The target is a plasmid stabilization protein from an unclassified Stenotrophomonas.

Target sequence: MTVTWKPTALEDRHRLLEAALLLAIAKPDPHLFAAAVARDESFQAEGAGLDGVATFKRGPEPGSYVYTTQDGHFVLLYSRDSGQVEIERVYPARSNWKSTV

Starting antibody Fv, with heavy (HC) and light (LC) chains each numbered sequentially: VH: QVQLVQSGAEVKKPGASVKVSCKASGYTSTDSFDHWVRQAPGQGLEWMGWINTNTGNTNYAQKFQGRVTMTRDTSISTAYMELSRLRSDDTAVYYCARYEFKDDSSRDVIRFYWGQGTLVTVSS VL: DIQMTQSPSSLSASVGDRVTITCRASQSIYDDLNWYQQKPGKAPKLLIYAADDLESGVPSRFSGSGSGTDFTLTISSLQPEDFATYYCQQGRQVPFTFGQGTKVEIK

Structure prediction before any mutation:
């Protein structure tokens, strides 16, 4: 496939999902459970769309790029090599993600 | 550094097909996309689709789905766009545009190159 | 499809003027916007990508700004070679649609 997820990015998705599910347990609401699952599924779908681009935003290091998710709350950090896209991290958009790279 | 040279102007009748070529000269990246864009006389730009020059994967605008085929021949560094069942409103200049991704010492660089355009005239 | 609407459709300006051109998307495209310059009989030339990143070799008098749905191309001091038609293009989702263009003419 032309888009893959690094273990670090899968770990980020897992951590984000776990945090959202814990919040849904603390404030029991079936919409919160459904929303947490739907968001993780949207990461998968939006990541798959990075194969073809007409523009791009540079990441903090050479060869890295950033994509803001459709809801505006997250950033996918990815790299490209020979037509293959590798998603390296998933960060909250309002985090200090640039300083952790 | 990269130059994109397109095939010459064409005159076609309605119902025919046209195949426009776009040859890249100079060193090219292994991570690039050729976009095809057309411009009817006196009009704006219309995106038609892209082809990944490494994998051959394509994505076409729905308007052209079923009439357009984008291919490439990596051995001669040439991309092709074929449009079938031509109509008079397909009269336009057709451009290939290459987006290349390079990693060099200065930082990641995207390079955008455009061919000179190919006029396709569809008339009876 | 994401609609891209440019304003104005045309403008007249003098050398040295500050020129602004706007582009509005029908839905958020975040920063995924390119600006192109096209002179008659020539292919478009990329000026700005990702809303505000200047392409290599493009003069610093060109700048881009905006995010979401509203974007602006600014020419800080118009030069004789800047009389052309300018297009925005969204790069968020296929089809990668263009605005209708803004023609910049000599006053």
């Amino acid at each position: 496939m032309t888009v893959t997820w690094k273990p670090t990015a899968l770990e980020d998705r897992h951590r984000l999902l776990e945090a959202a599910l814990l919040l849904a347990i603390a404030k029991p609401d079936p919409h919160l459970f459904a929303a947490a699952v739907a968001r993780d599924e949207s990461f998968q779908a939006e990541g798959a769309g990075l194969d073809g681009v007409a523009t791009f935003k540079r990441g903090p290091e050479p060869g890295s790029y950033v994509y803001t998710t459709q809801d505006g709350h997250f950033v996918l950090l990815y790299s490209r090599d020979s037509g293959q896209v590798e998603i390296e991290r998933v960060y909250p958009a309002r985090s200090n993600w640039k300083s952790t790279v | 550094q990269v130059q994109l040279v397109q095939s010459g102007a064409e005159v076609k009748k309605p119902g025919a097909s046209v195949k426009v070529s776009c040859k890249a000269s100079g060193y090219t990246s292994t991570d690039s996309f050729d976009h095809w864009v057309r411009q009817a006389p006196g009009q704006g730009l219309e995106w038609m689709g892209w082809i990944n020059t490494n994998t051959g994967n394509t994505n076409y605008a729905q308007k052209f789905q079923g009439r357009v085929t984008m291919t490439r021949d990596t051995s001669i560094s040439t991309a092709y766009m074929e449009l079938s069942r031509l109509r008079s409103d397909d009269t336009a200049v057709y451009y290939c545009a290459r987006y290349e991704f390079k990693d060099d010492s200065s930082r990641d660089v995207i390079r955008f190159y455009w061919g000179q355009g190919t006029l396709v005239t569809v008339s009876s | 499809d994401i609609q891209m609407t440019q304003s104005p459709s045309s403008l007249s300006a003098s050398v040295g003027d500050r020129v602004t051109i706007t582009c509005r998307a029908s839905q958020s495209i975040y920063d995924d916007l390119n600006w192109y310059q096209q002179k008659p009989g020539k292919a478009p030339k990329l000026l700005i990508y990702a809303a505000d990143d200047l392409e290599s070799g493009v003069p610093s008098r060109f700048s881009g700004s905006g995010s979401g749905t509203d974007f602006t191309l600014t020419i800080s001091s118009l030069q004789p070679e800047d009389f052309a038609t300018y297009y925005c293009q969204q790069g968020r989702q296929v089809p990668f649609t263009f605005g209708q263009g803004t023609k910049v003419e000599i006053k």

None of these binders has been made or tested, and every structure and binding effect is a prediction.

Q: HC His35 rests against target Ala54, and HC Asn52 grazes target Asp51 and Gly83. Is the HC H35L, N52Q mutant predicted to bind more strongly or more weakly than the starting design?

A: Much more weakly. It finds no reliable pose, so contacts cannot explain the drop. Like any mutant that fails to improve, it is set aside and the parent stays.

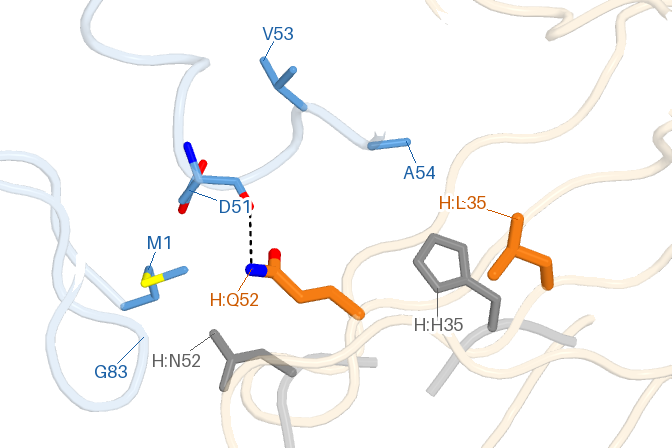
HC H35L and N52Q near target Asp51, Ala54 and Gly83, with old side chains gray, new ones orange and target residues blue. Only one of the repeated predictions is pictured each time, with dashes for its possible hydrogen bonds; the text counts only contacts that most of the models share.

Q: HC Asp31 forms a salt bridge with target Arg80 and also touches Ser82 and Gly83. Is HC D31F expected to increase affinity?

A: No, little change is expected. The phenylalanine touches only target Gly83, while LC Asp31 gains contact with target Lys57. The salt bridge seems dispensable in this parent.

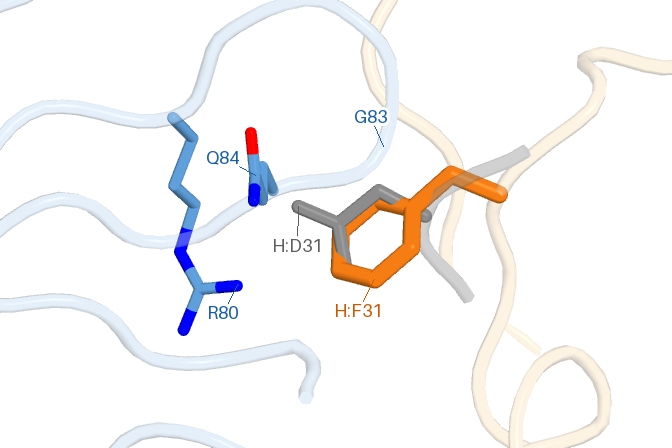
HC D31F near target Arg80, Gly83 and Gln84, with the old binder laid onto the new pose.

Q: HC Phe33 lies against target Asp51 and Gly52, and HC Asp108 brushes target Arg58 and Pro62 through Tyr65. Might HC F33S with D108R make a weaker binder?

A: Yes, a weaker one is predicted, with no dependable pose. Losing the ring could cost packing, and an arginine near target Arg58 could be repelled, but the two effects cannot be separated.

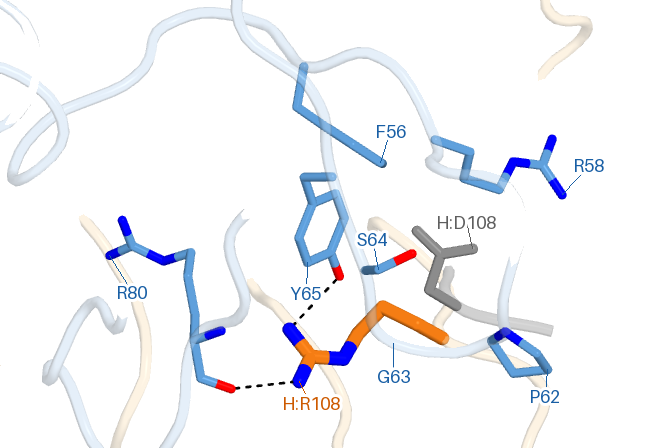
HC D108R near target Arg58, Pro62 and Tyr65.

Q: HC Tyr99 contacts target Ala54, and LC Asp32 contacts target Thr55. HC Y99R with LC D32A: good idea or bad idea for binding?

A: Bad idea; predicted binding drops. The pose is too uncertain to show which replacement is responsible.

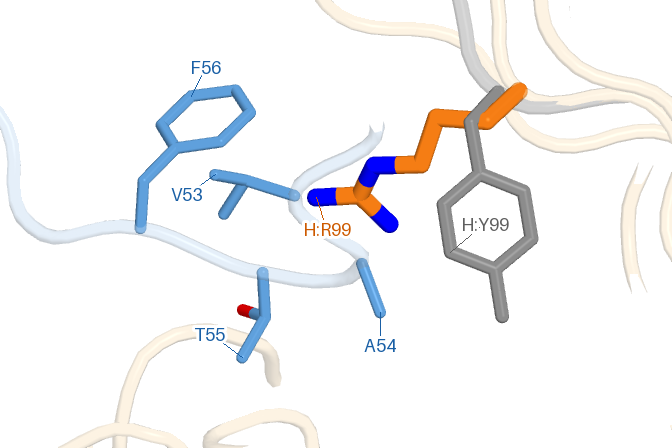
HC Y99R near target Val53 through Phe56.

Q: HC Phe33 covers target Asp51 and Gly52, and HC Asn54 hydrogen-bonds to the backbone of target Ser82. Does HC F33Q with N54H weaken binding?

A: Yes, the prediction says it does, again without a trustworthy pose. Both mutants lacking the HC 33 ring fare worse, suggesting that it matters, though each carries a second replacement.

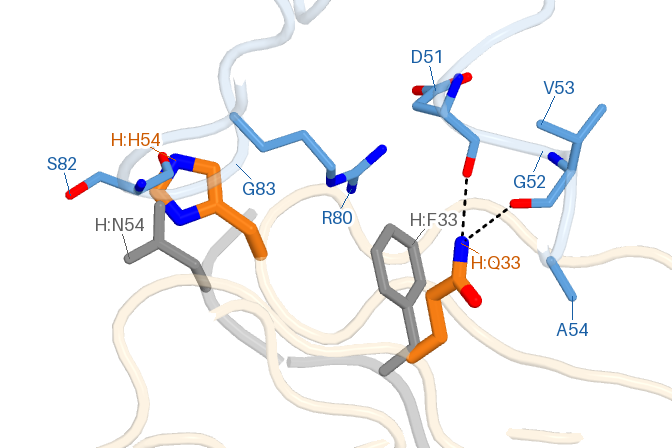
HC F33Q and N54H near target Asp51, Gly52 and Ser82.

Q: LC Tyr30 lies along target Thr68, Thr69, Gln70 and Gly72, hydrogen-bonding to the backbone of the last three. Assume LC Y30I is introduced. Is binding predicted to drop?

A: No, it is predicted to rise, and this mutant becomes the parent. Isoleucine keeps only the Thr68 contact. However, the LC Ser28 backbone now bonds to target Gln70, LC Asp53 pairs with target Lys57, and HC Tyr99 reaches target Thr55. The smaller side chain may let its neighbors settle closer.

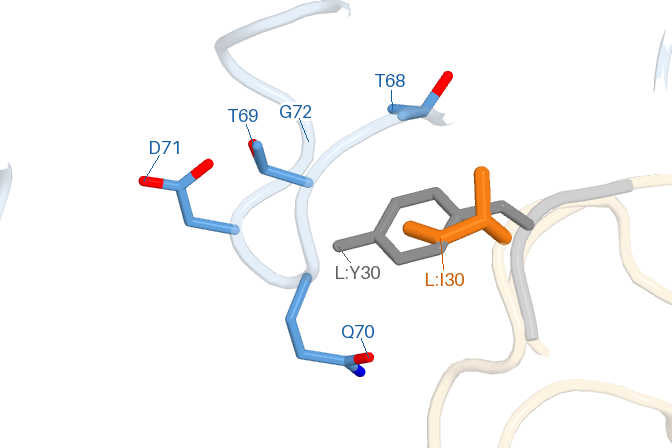
LC Y30I near target Thr68 through Gly72.

Q: LC Asp32 touches target Thr55. LC Arg92 forms a salt bridge with target Glu46 and hydrogen bonds with Tyr67, Gln70 and the Thr68 backbone. Is the LC D32Y, R92Q mutant a stronger or weaker binder than the parent?

A: Weaker, by prediction. The tyrosine reaches target Thr55, Lys57, Tyr67 and Thr68, but glutamine keeps just one hydrogen bond, to Tyr67. The Glu46 salt bridge goes, as does the one between LC Asp52 and target Lys57. Added bulk apparently cannot repay the lost polar contacts.

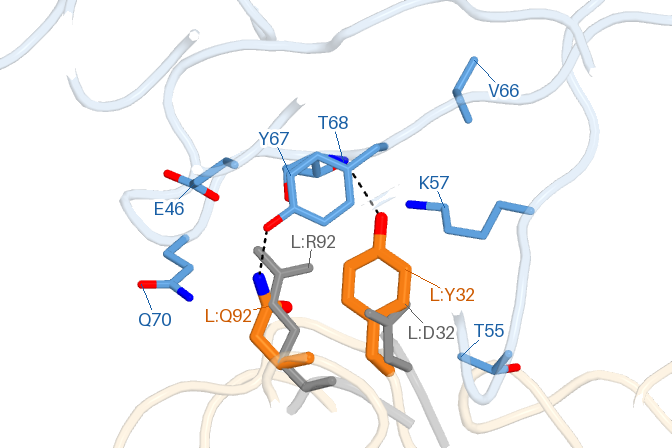
LC D32Y and R92Q near target Glu46, Thr55, Lys57 and Tyr67.

Q: LC Asp32 sits against target Thr55, which LC Leu33 only skims. Is LC D32N with L33H expected to increase affinity?

A: No, a decrease is expected. Asparagine adds a bond to the Thr55 backbone, but LC Asp31 loses its salt bridge to target Lys57, and contacts with target Val53 and Phe56 slip. Position 33 usually faces the LC core, so histidine may disturb the loop.

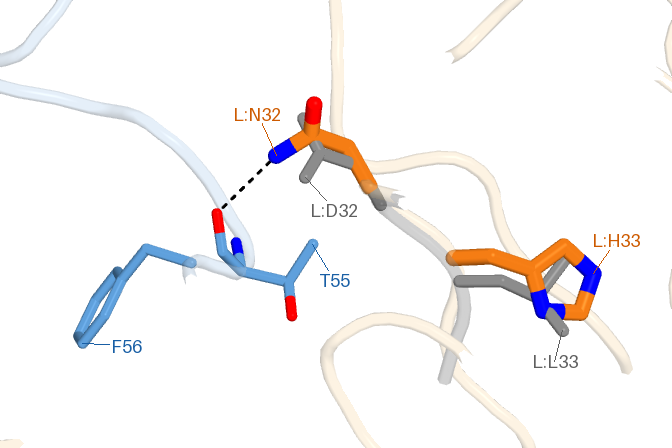
LC D32N and L33H near target Thr55 and Phe56.

Q: HC Tyr99 now spans target Val53 through Phe56, bonding to the Phe56 backbone. LC Asn34 hydrogen-bonds to target Thr55 and the Ala54 backbone. Might HC Y99S with LC N34H make a weaker binder?

A: Yes, far weaker in the prediction. Serine makes no lasting contact, and histidine holds Thr55 but loses Ala54. The LC Ala50 backbone also releases Thr55. Loosening this target loop from both sides probably explains the cost.

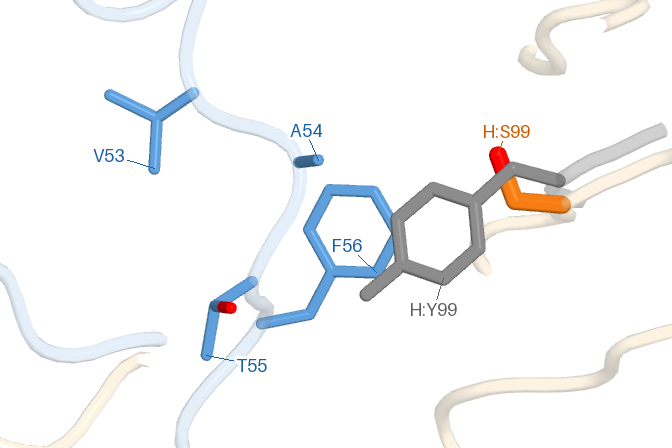
HC Y99S near target Val53 through Phe56.

Q: HC Phe33 meets target Asp51 and Gly52, and LC Phe96 meets target Val53 and Ala54. HC F33Y with LC F96Y: good idea or bad idea?

A: Good idea; predicted affinity rises sharply, and this becomes the parent. Both rings keep their packing, and both tyrosines hydrogen-bond to the backbone of target Gly52. HC Tyr33 also bonds to target Asp51 and Arg80. The hydroxyls seem to satisfy polar groups that phenylalanine could only cover, although their separate shares are unknown. The gain comes despite LC Arg92 losing target Glu46.

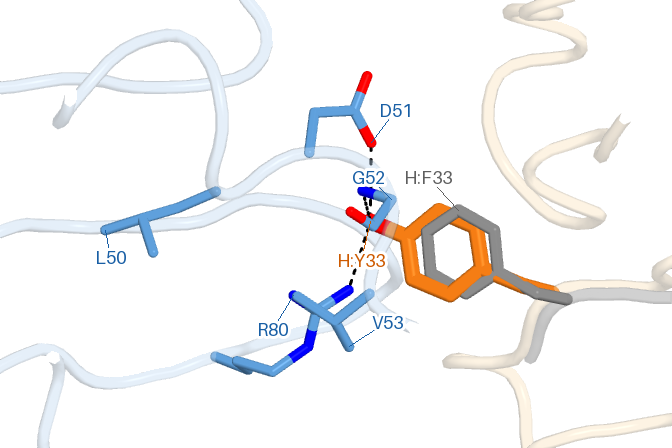
HC F33Y near target Asp51, Gly52 and Arg80.

Q: HC Phe101 nestles among target Val53, Phe56, Tyr65 and Arg80, while HC Arg107 sits near the like-charged target Arg58. Does HC F101H with R107G weaken binding?

A: Yes, the predicted loss is large. Histidine retains only Tyr65, now with a hydrogen bond, and glycine hardly reaches Arg58. Lost hydrophobic packing probably outweighs any relief from repulsion, though glycine may also loosen the loop.

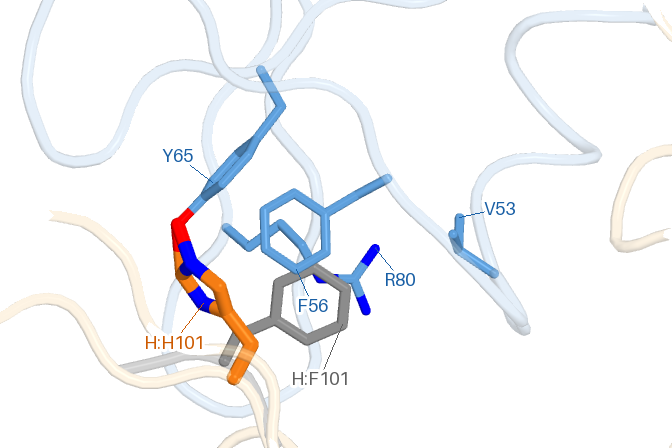
HC F101H near target Val53, Phe56, Tyr65 and Arg80.

Q: LC Gln89 has no consistent target contact, and LC Gly91 grazes target Ala54 and Thr55. Assume LC Q89N and G91N are introduced. Is binding predicted to drop?

A: Yes, it is. LC Asn89 stays out of contact, while LC Asn91 bonds to the Ala54 backbone. LC Asn34 loses its own bond there, and LC Asp32 leaves Thr55. The new side chain seems to displace existing contacts.

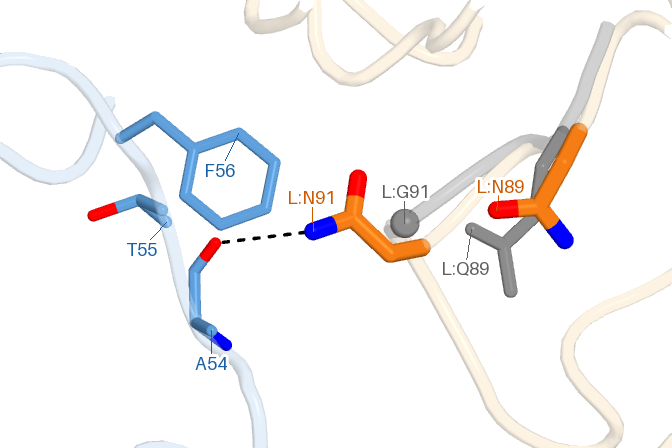
LC Q89N and G91N near target Ala54, Thr55 and Phe56.

Q: LC Tyr49, a framework residue, brushes target Thr55, Phe56 and Arg58. LC Arg92 bonds to target Tyr67, Gln70 and the Thr68 backbone. Is the LC Y49D, R92N mutant stronger or weaker than the parent?

A: Much weaker, as modelled. Aspartate bonds to the Phe56 backbone, but asparagine keeps only Gln70, and both LC Asn34 and Ala50 lose their bonds to Thr55. Arginine's reach may matter, though either replacement could be responsible.

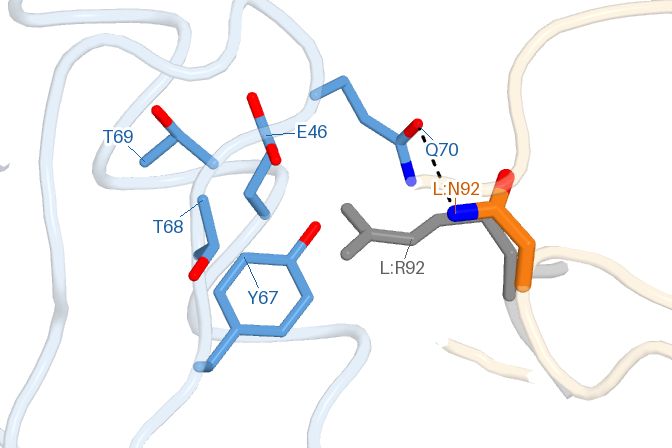
LC R92N near target Tyr67, Thr68 and Gln70.

Q: HC Asp31 pairs with target Arg80 and bonds to the Gly83 backbone. Is HC D31E expected to increase affinity?

A: No, a decrease is expected. Glutamate bonds to the target Ser82 and Gly83 backbones, but leaves Arg80 and approaches the negative Asp81. HC Tyr33 also stops packing against Arg80. Since phenylalanine gave up the salt bridge harmlessly in an earlier parent, misplaced charge is the likelier cause.

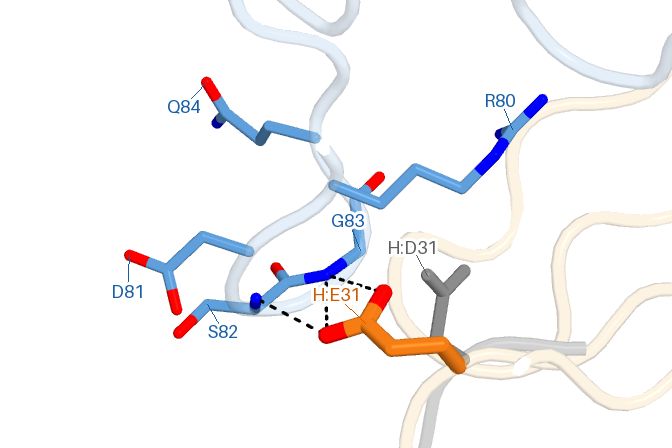
HC D31E near target Arg80 through Gln84.

Q: HC Ile110 leans on target Phe56, and LC Gly91 lies just off target Ala54 and Thr55. Might HC I110V with LC G91I make a weaker binder?

A: Yes, a weaker one is predicted. Valine keeps Phe56 and isoleucine presses on Ala54, but LC Asn34 loses both its hydrogen bonds. As with asparagine, a side chain at LC 91 appears to crowd the site.

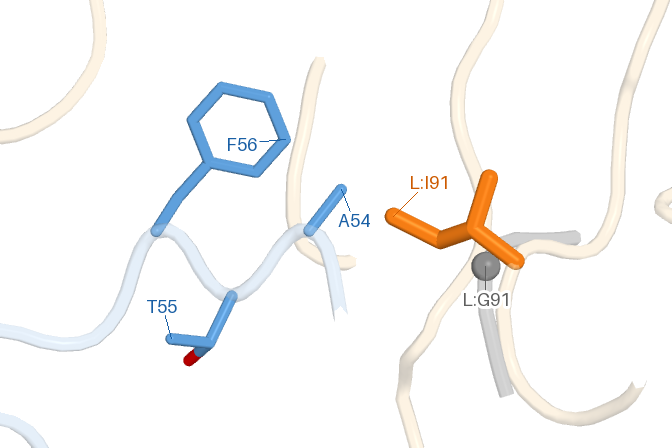
LC G91I near target Ala54, Thr55 and Phe56.

Q: In this parent HC Tyr99 touches only target Ala54, and LC Asp31 forms a salt bridge with target Lys57. HC Y99N with LC D31G: good idea or bad idea?

A: Good idea; computed affinity rises, and both replacements are kept. Asparagine bonds to the target Val53 backbone. Glycine makes no steady contact, but LC Asp52 and Asp53 still pair with Lys57. The amide may supply a bond that serine did not, though neither replacement is tried alone.

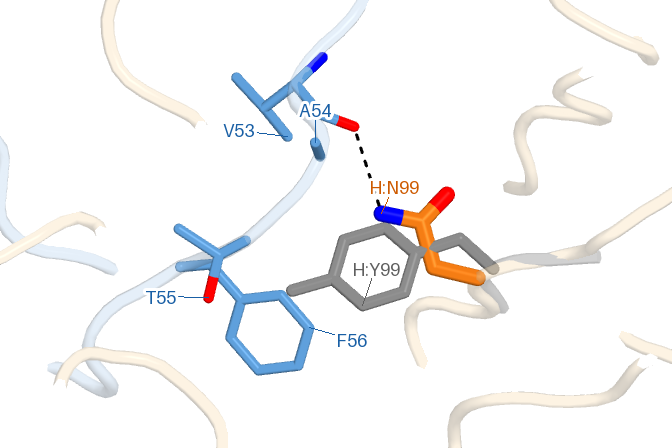
HC Y99N near target Val53 through Phe56.

Q: HC Ile110 now has no stable target contact, while LC Gly91 still skims target Ala54 and Thr55. Does HC I110V with LC G91I weaken binding in this parent?

A: Yes, and the predicted drop is large. Valine stays out of contact, and isoleucine again meets Ala54. HC His35 loses its bond to the target Val53 backbone, and HC Asp31 its packing on target Ser82 and Gly83. Crowding at LC 91 is again the likely cause.

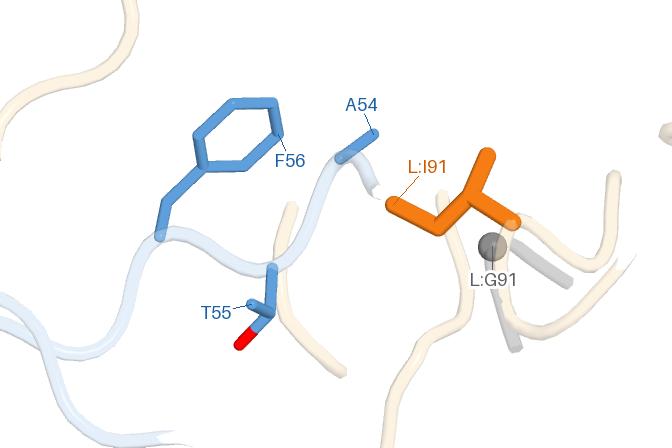
LC G91I beside target Ala54, Thr55 and Phe56.

The best design carries HC F33Y and Y99N with LC Y30I, D31G and F96Y, and is predicted to bind far better than the start.

Final sequence: VH: QVQLVQSGAEVKKPGASVKVSCKASGYTSTDSYDHWVRQAPGQGLEWMGWINTNTGNTNYAQKFQGRVTMTRDTSISTAYMELSRLRSDDTAVYYCARNEFKDDSSRDVIRFYWGQGTLVTVSS VL: DIQMTQSPSSLSASVGDRVTITCRASQSIIGDLNWYQQKPGKAPKLLIYAADDLESGVPSRFSGSGSGTDFTLTISSLQPEDFATYYCQQGRQVPYTFGQGTKVEIK

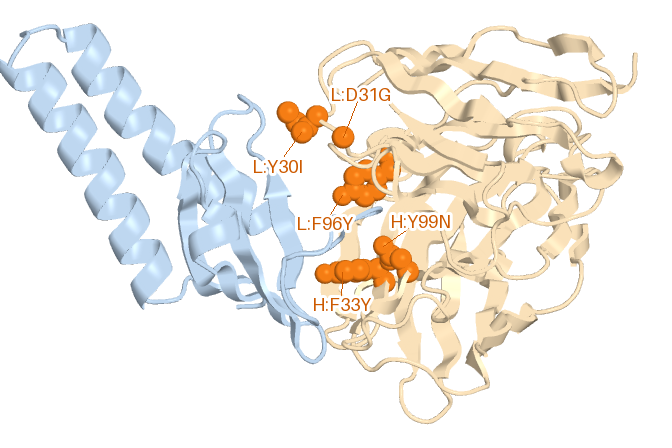
The final complex, with the target pale blue, the binder pale orange and the side chains that differ from the start as orange spheres.

The predictions favor a close grip on the target loop from Asp51 to Lys57. Tyrosines at HC 33 and LC 96 combine packing with hydrogen bonds to target Gly52. Compact polar residues, HC His35, HC Asn99 and LC Asn34, bond to the backbone of target Val53 and Ala54. HC Phe101 supplies a hydrophobic ring for target Phe56 and Tyr65, and LC Asp52 and Asp53 complement target Lys57. Around target Tyr67 to Gln70, the models prefer isoleucine to tyrosine at LC 30, and a long arginine at LC 92.

They disfavor glutamate at HC 31, near target Asp81. Less certainly, since these changes come in pairs, they discourage putting a side chain on LC Gly91, removing the rings at HC 33 or LC 49, or making HC 101 polar. A new contact seems worth little when it unseats the hydrogen bonds around target Ala54 and Thr55.